A tyrosine sits on one of the target's strands, two places along from a lysine, and a 75-residue minibinder is modelled lying across both. The target is an acyltransferase from Micrococcaceae, possibly just one domain of it. The structures and the effects on binding described here are all computed, and none has been measured.

Target sequence: MAPSPEYAVHLGKHVKIYRGNEILGPVVIGDRSFINRDGYVRSQVTIGSRVAIGAYCRLVTDNHELGGPAQRAGKLILAPINIGDGVFIGANVTVIGGVNIGAGSIVGAGAVVTKDVPPNSVVVGVPARVIRTLEG

Starting binder: MSERRAKARLRMPDGTVYELVIVNDDNGPAIEFEDSDIDGVVIDPSGIEELVNDADDDDVIELDPDESDGVLRLR

A model of the two together, with the target as the first chain:
């Protein structure tokens, strides 16, 4: 596979992007994945193959270093997000920068994912917690 | 209703051509990509649902780009 340009959005075979999505490169989306309507994907997100992402999801790599009381949002930082193959993300999920979601996992609708998710796991809630491990 | 699909082509001002499929399925209208690297482009598919439902098998729908600041947007 030829390398993607550093700033491009690479979309694999049979990738479907529904209406209302905004994707800021560089981003990679693997084969047979889809992003349902009205999502937002920031730079430095890598999405594997056969991933299903529900409507209204936000994958937000940007954050700020902790500043003082006069301005809590300090220096802008970007931390990559990686979503493994076969992951199913429910509607209206937020994933914070630096998170790796392991292959085969399920993220319940409405969750806010602030920490890595092991493979083959179901996470729900705000902040998301593992509630079940699935067979691989 | 069943899924409808039609071939489409997006011609950029710089001469780059993207071969695409427009789809209307249970989740609504979408663009299906075939191994593409795309720089920021806005596709405003007003009426895309009607275009895909009315297309003949051999038609290729010509999409107009609306360039943006390096951001891929589908509306």
């Amino acid at each position: 596979m030829a390398p993607s340009p550093e700033y491009a959005v690479h979309l694999g075979k049979h990738v479907k992007i529904y209406r209302g999505n905004e994707i800021l490169g560089p981003v990679v989306i693997g084969d047979r994945s889809f992003i349902n309507r009205d999502g937002y994907v920031r730079s430095q997100v890598t999405i594997g193959s056969r991933v299903a992402i529900g409507a209204y999801c936000r994958l937000v790599t940007d954050n700020h270093e902790l500043g003082g009381p006069a301005q809590r949002a300090g220096k802008l930082i970007l931390a990559p997000i990686n979503i493994g193959d076969g992951v199913f993300i429910g509607a209206n999920v937020t994933v914070i920068g630096g998170v790796n979601i392991g292959a085969g996992s399920i993220v319940g609708a409405g969750a806010v994912v602030t920490k890595d998710v092991p493979p083959n796991s179901v996470v729900v809630g705000v902040p998301a917690r593992v509630i079940r491990t699935l067979e691989g | 209703m069943s899924e409808r699909r039609a071939k489409a082509r997006l011609r950029m001002p710089d001469g780059t051509v993207y071969e695409l499929v427009i789809v209307n399925d249970d989740n609504g209208p979408a663009i299906e990509f075939e191994d593409s690297d795309i720089d920021g482009v806005v596709i405003d598919p007003s009426g895309i649902e009607e275009l895909v439902n009315d297309a003949d098998d051999d038609d290729v729908i010509e999409l107009d780009p609306d360039e943006s600041d390096g951001v891929l947007r589908l509306r």

That tyrosine is target Tyr18, touched by binder Asp25, Asn27 and Ala30; Asp25 also makes a salt bridge to target Lys16. Binder residues 31 to 38 form backbone hydrogen bonds along the target between Val9 and Ile17, while the binder's C-terminal end meets Gly20 to Leu24. Each trial mutates the reference, the best design so far, and is compared with it.

In trial 1, Ile31Glu/Ile38Gln, predicted binding is greatly reduced. Both isoleucines lie in binder strands and pair through their backbones, with target Ile17 and Val9 respectively. The variant has no reliable placement on the target. Polar side chains may support these strands poorly, but either mutation could be responsible.

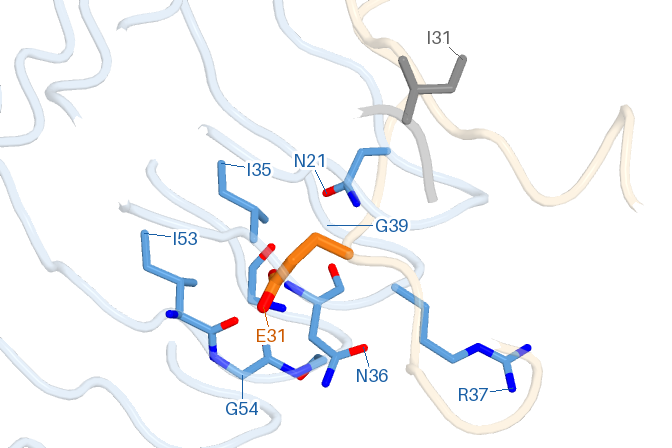
Ile31Glu laid onto the earlier pose near target Asn21, Ile35 and Asn36, with the old side chain gray, the new one orange and target residues blue. These views use one predicted model apiece and draw its polar contacts as dashes; a bond that most other predictions lack is treated as absent in the text.

Trial 2, Glu34Trp, leaves predicted binding essentially unchanged. This binder loop residue trades contact with target Lys13 for contact with His14. Elsewhere, binder Val41 gains target Ile23 and binder Val71 loses Leu24. The loop seems to have room for a large ring without profiting from it, and the reference stays.

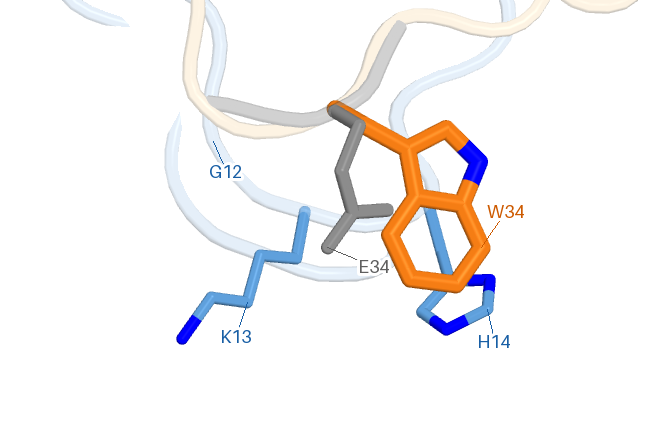
Glu34Trp with target Gly12, Lys13 and His14.

With Glu32Asp, trial 3 comes out far behind in the prediction. The glutamate, on a binder strand, hydrogen bonds to target His14 and rests against His14 and Lys16. With aspartate, the model cannot settle on a complex. The charge is the same, so I suspect the shorter reach, or aspartate's weaker preference for strands.

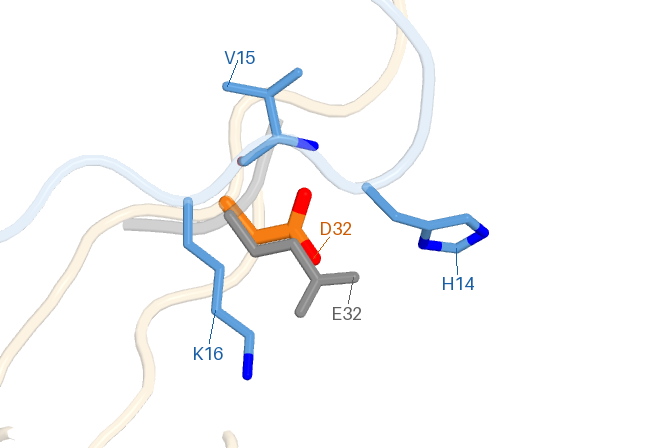
Glu32Asp with target His14, Val15 and Lys16.

Ala30Thr/Asp37Thr, in trial 4, is predicted to be harmful. Binder Thr30 keeps the alanine's contact with target Tyr18, adds Lys16 and hydrogen bonds to the backbone of Ile17 and Tyr18. Thr37 retains the aspartate's hydrogen bond to target His10. These look favorable, but binder Arg5 now approaches the like charge of Lys16 and binder Val71 loses target Leu24, which may offset the gains.

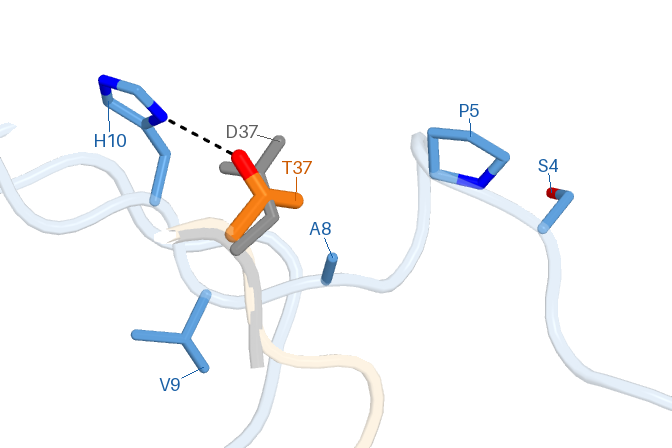
Asp37Thr with target Ala8, Val9 and His10.

Trial 5 makes Ile38Arg alone, and the design is much less likely to bind, by the model. The backbone pairing with target Val9 gives way to an uncertain pose. Arginine brings a long, charged chain near the target's Val9 and Leu11. Together with trial 1, this suggests that binder position 38 needs to be hydrophobic.

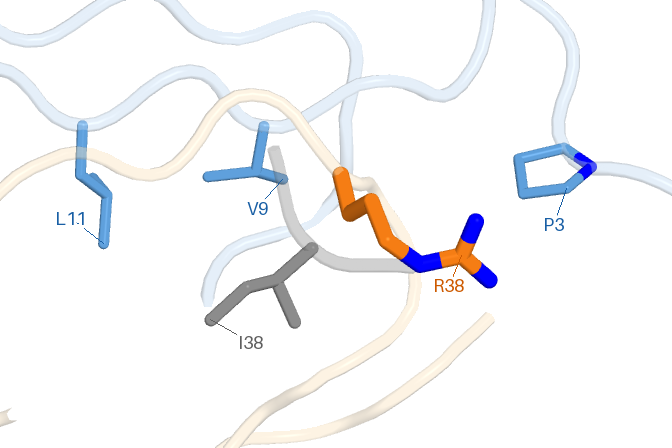
Ile38Arg with target Pro3, Val9 and Leu11.

In trial 6, Phe33Leu/Asp37Ser badly underperforms in silico. Binder Phe33 lies against target Leu11 and Ile17 while its backbone pairs with His14 and Val15, and Asp37 hydrogen bonds to His10. No dependable interface emerges for the variant. Leucine may fill the ring's space poorly, though the serine could also contribute.

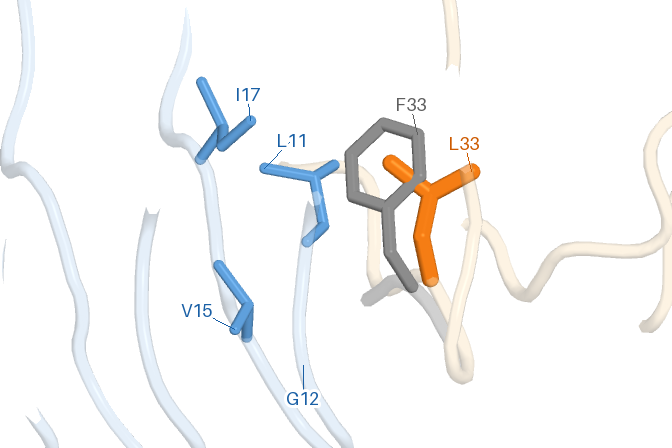
Phe33Leu with target Leu11, Val15 and Ile17.

Trial 7, Ile31Thr/Leu74Ile, reduces predicted binding. Thr31 preserves the backbone bond to target Ile17. Binder Leu74 had touched Ile17 and paired with Gly20 and Asn21, whereas Ile74 lies against Val9, and binder Leu72 takes over the Ile17 contact. The C-terminal strand appears to have shifted, and a new salt bridge from binder Glu3 to target Lys16 does not rescue the design.

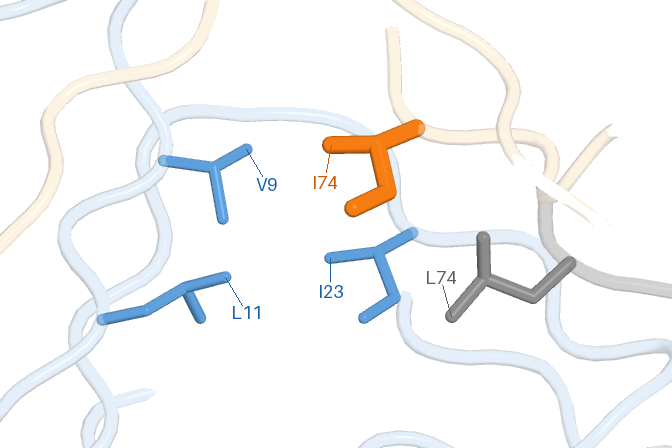
Leu74Ile with target Val9, Leu11 and Ile23, the old binder laid onto the new pose.

Asp25Trp/Gly28Met comes out behind in the prediction in trial 8. Tryptophan removes the binder carboxylate that bridges to target Lys16 and hydrogen bonds to Tyr18, while methionine adds bulk where glycine only grazed Tyr18. The resulting pose is too uncertain to read. Losing the charge pair is a plausible cause, but so is losing glycine's flexibility.

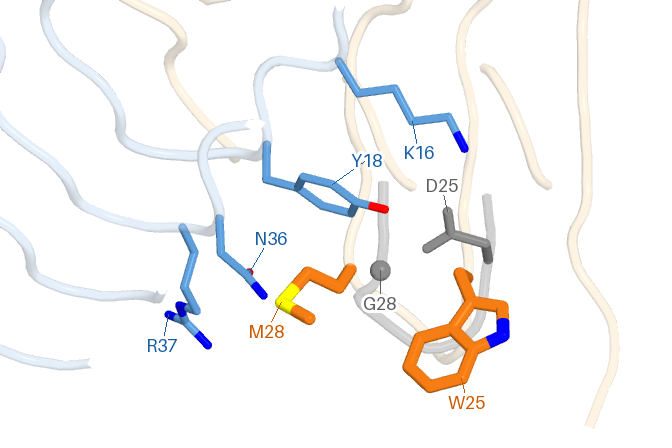
Asp25Trp/Gly28Met with target Lys16, Tyr18, Asn36 and Arg37.

In trial 9, Asp37Phe/Ile38Leu, predicted binding is improved. Binder Phe37 gives up the hydrogen bond to target His10 and instead lies against His10 and Ala8, while binder Asp35 picks up a hydrogen bond to that histidine. Leu38 stays hydrophobic and keeps the backbone pairing with Val9. The ring probably covers surface that aspartate could not, although this trial cannot divide the credit. Both mutations enter the reference.

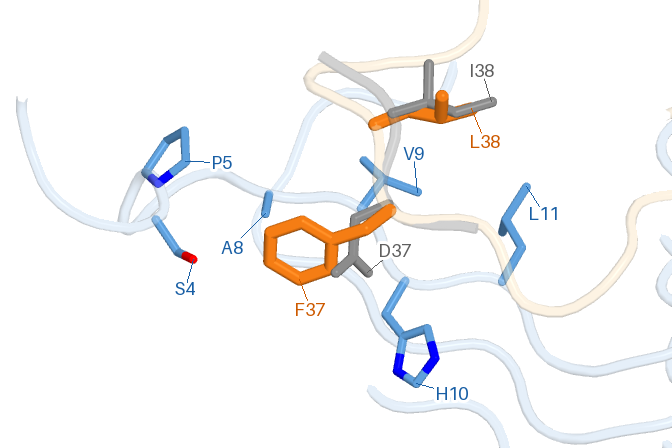
Asp37Phe/Ile38Leu with target Ala8, Val9, His10 and Leu11.

Trial 10, Ala30Val/Ser36Gly, is predicted to be very harmful. In the reference, binder Ala30 touches target Tyr18 and Ser36 pairs through its backbone with Leu11; the variant finds no convincing pose. Valine could crowd the tyrosine, or glycine could loosen the strand. Both designs with a branched residue at position 30 fall behind, but neither tests it alone.

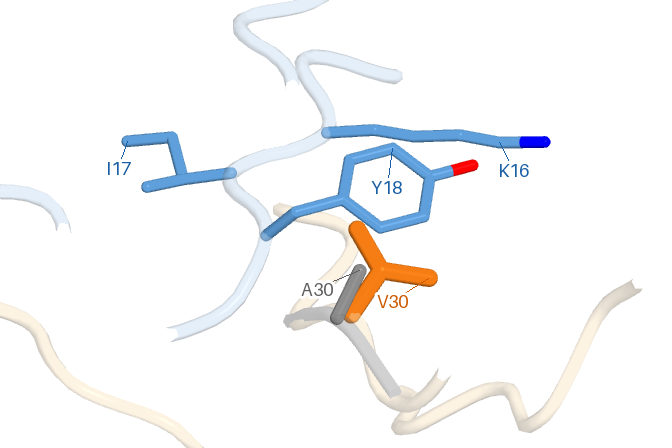
Ala30Val with target Lys16, Ile17 and Tyr18.

Ile43Val, in trial 11, underperforms in silico. In the current reference it is binder Ile43 that pairs with target Gly20 and Asn21, its side chain against Ile17 and Arg19. Valine keeps all of this and adds Tyr18, while binder Pro45 gains Arg19 and Phe37 loses Ala8. The contacts do not clearly explain the decline; the smaller side chain may simply fit less snugly.

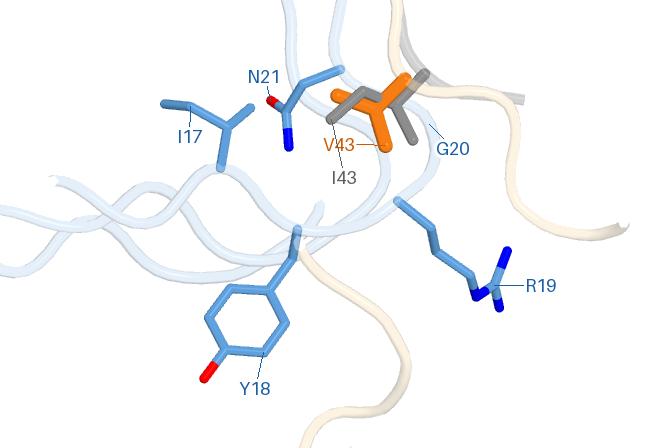
Ile43Val with target Ile17, Tyr18, Arg19, Gly20 and Asn21.

Trial 12, Val23Leu, is predicted to be harmless, with no real gain. The longer binder side chain rests on target Lys16, which valine only brushes. Other contacts are exchanged: binder Leu72 gains a backbone bond to target Ile23, for instance, as Val41 loses its own. The reference keeps valine.

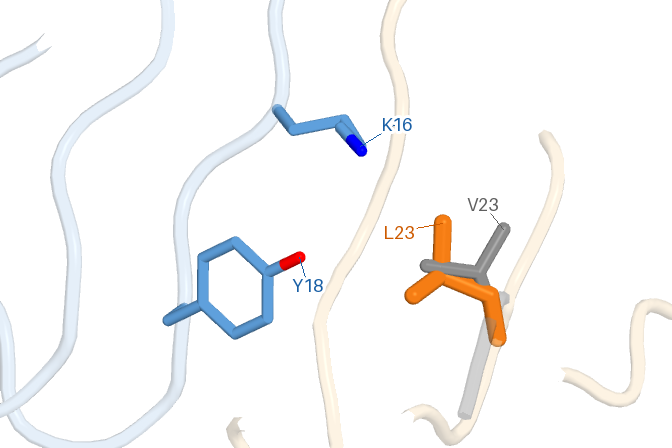
Val23Leu with target Lys16 and Tyr18.

In trial 13, Phe33His sharply reduces predicted binding. Histidine offers a smaller, more polar ring where phenylalanine meets target Leu11 and Ile17, and the binder no longer docks with any certainty. Those aliphatic side chains have no way to satisfy the ring's nitrogens, which likely accounts for the result.

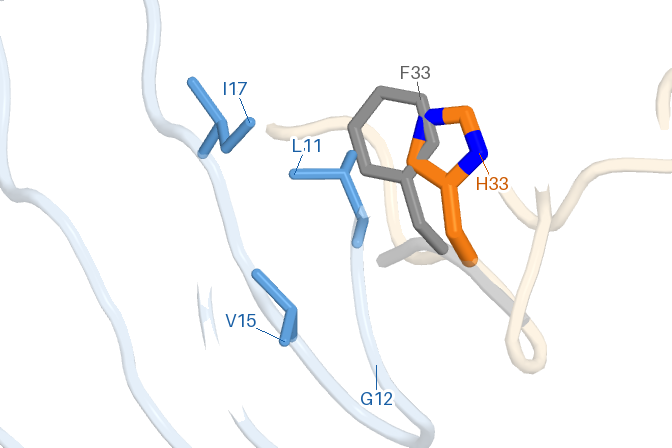
Phe33His with target Leu11, Gly12, Val15 and Ile17.

With Phe33Tyr, trial 14 is less likely to bind, by the model. Tyrosine preserves the contacts with target Leu11 and Ile17 and the backbone pairing with His14 and Val15. Nearby, however, binder Ile43 loses Ile17 and Val41 loses its backbone bond to Ile23. The added hydroxyl may be disturbing the packing around it.

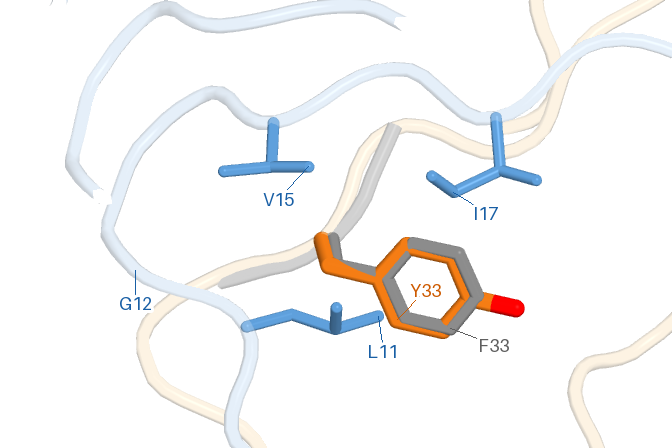
Phe33Tyr with target Leu11, Gly12, Val15 and Ile17.

Trial 15, Phe33Met/Asp44Pro, comes out behind in the prediction. Binder Met33 keeps the backbone pairing and the contact with target Leu11, but loses Ile17. Pro44 forms a backbone bond with target Gly20, which the loop's aspartate scarcely reached. The lost Ile17 contact fits a preference for phenylalanine, though the proline's effect is not separable.

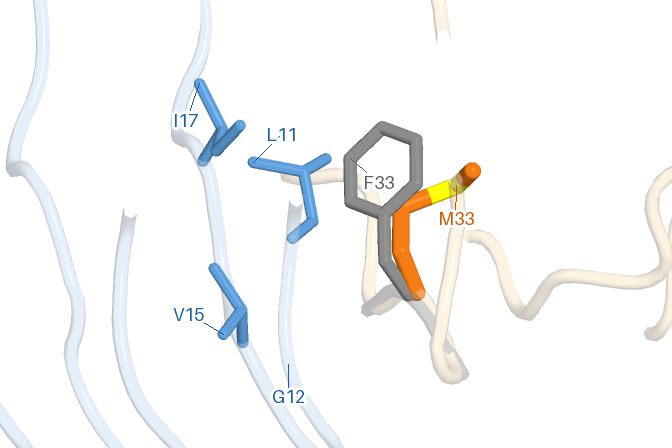
Phe33Met with target Leu11, Val15 and Ile17.

Val41Leu, in trial 16, outperforms the reference in silico. Binder Val41 touches target Ile23 and pairs with its backbone; leucine does both and also reaches Ile17. The extra length seems to fill out the hydrophobic patch that Phe33 and Ile43 share, even though Phe37 loses target Ala8. Leu41 is carried forward.

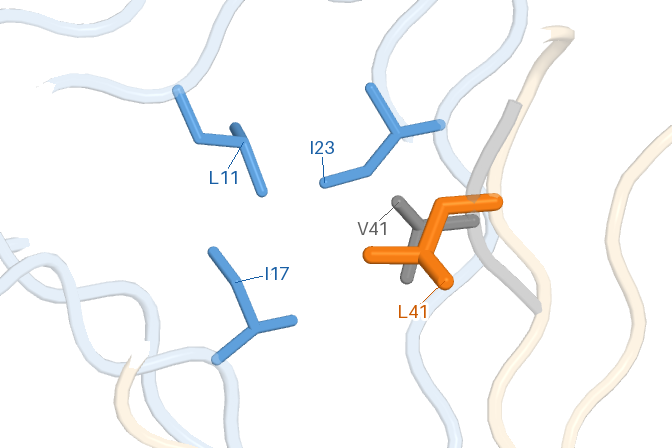
Val41Leu with target Leu11, Ile17 and Ile23.

Trial 17, Glu67Pro, is predicted to be helpful. Neither side chain makes lasting contact with the target from this binder loop. The differences lie elsewhere: binder Met12 and Asp14 now rest on target Tyr7, Asp14 also hydrogen bonds to it, and binder Val42 loses Glu22. Proline may stiffen the loop and adjust the fold, but the contacts do not show how. Pro67 joins the reference.

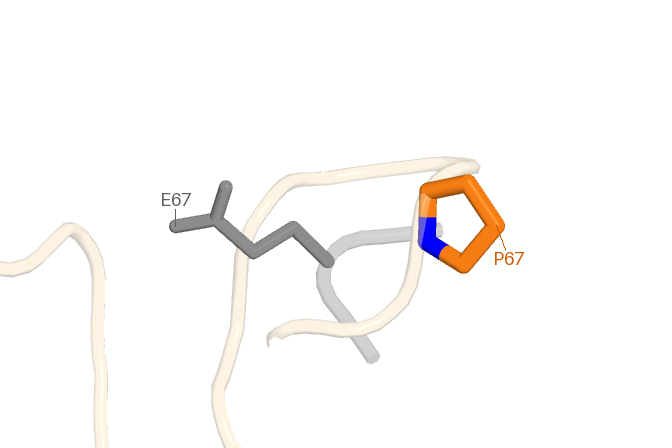
Glu67Pro, with the old binder laid onto the new pose and no target residue near enough to draw.

Trial 18 tries Phe33Tyr on this reference, and predicted binding is greatly reduced. Again the tyrosine keeps phenylalanine's contacts, including target Leu11 and Ile17. This time binder Met12 and Asp14 lose target Tyr7, and gains at binder Glu32, Glu34 and Asp35 do not compensate. The hydroxyl appears unwelcome in both backgrounds.

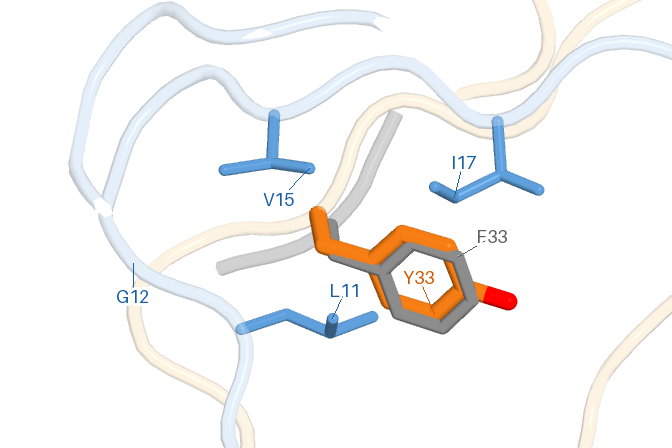
Phe33Tyr on the Leu41 and Pro67 background, with target Leu11, Val15 and Ile17.

In trial 19, Phe37Asp restores the starting residue and comes out far behind in the prediction. Binder Phe37 by now lies against target Ser4, Tyr7 and His10. Aspartate recovers the hydrogen bond to His10 and touches Pro3, but gives up that packing, and Met12 and Asp14 lose Tyr7 as well. This isolates position 37: in this background, the ring is worth more than the hydrogen bond, perhaps because it helps hold Tyr7 in place.

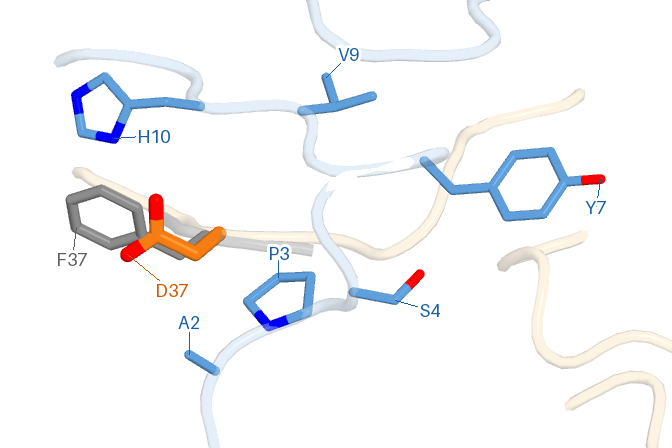
Phe37Asp with target Pro3, Ser4, Tyr7 and His10.

The best design overall is the one from trial 17, carrying Asp37Phe/Ile38Leu/Val41Leu/Glu67Pro. It comes out far ahead of the start in the prediction, and its interface is modelled with confidence.

Final binder: MSERRAKARLRMPDGTVYELVIVNDDNGPAIEFEDSFLDGLVIDPSGIEELVNDADDDDVIELDPDPSDGVLRLR

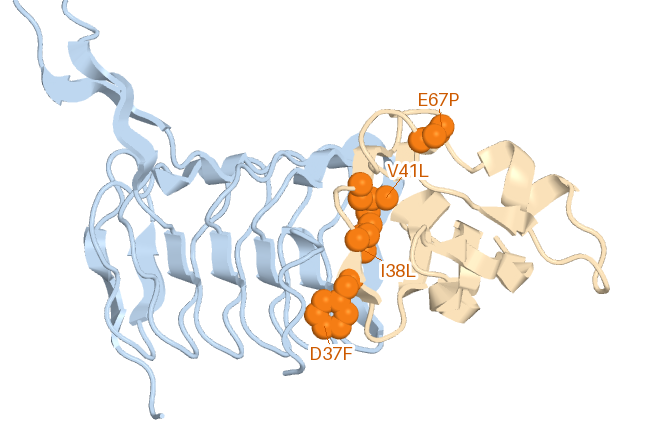
The final complex, with the target pale blue, the binder pale orange and the side chains that differ from the start as orange spheres.

For this target, the predictions favor a binder that pairs its backbone along the strands from Ala8 to Ile23 and covers their hydrophobic side chains. Target Leu11, Ile17 and Ile23 are best served by binder Phe33, Leu41 and Ile43. Target Tyr7 and His10 favor an aromatic ring at binder position 37, with Met12 and Asp14 also meeting Tyr7 and Asp35 bonding to His10. Glutamate at binder position 32 suits target His14, and proline at 67 helps indirectly. The best design also keeps Asp25 against target Lys16 and Tyr18, a small Ala30, and hydrophobic residues at 31 and 38, although most of the evidence for these comes from paired mutations.

The predictions argue against a polar ring at binder position 33, a positive charge at 38, aspartate at 32 or 37, and a shorter side chain at 43. Extra bulk at 23 or 34 is tolerated but brings no predicted benefit.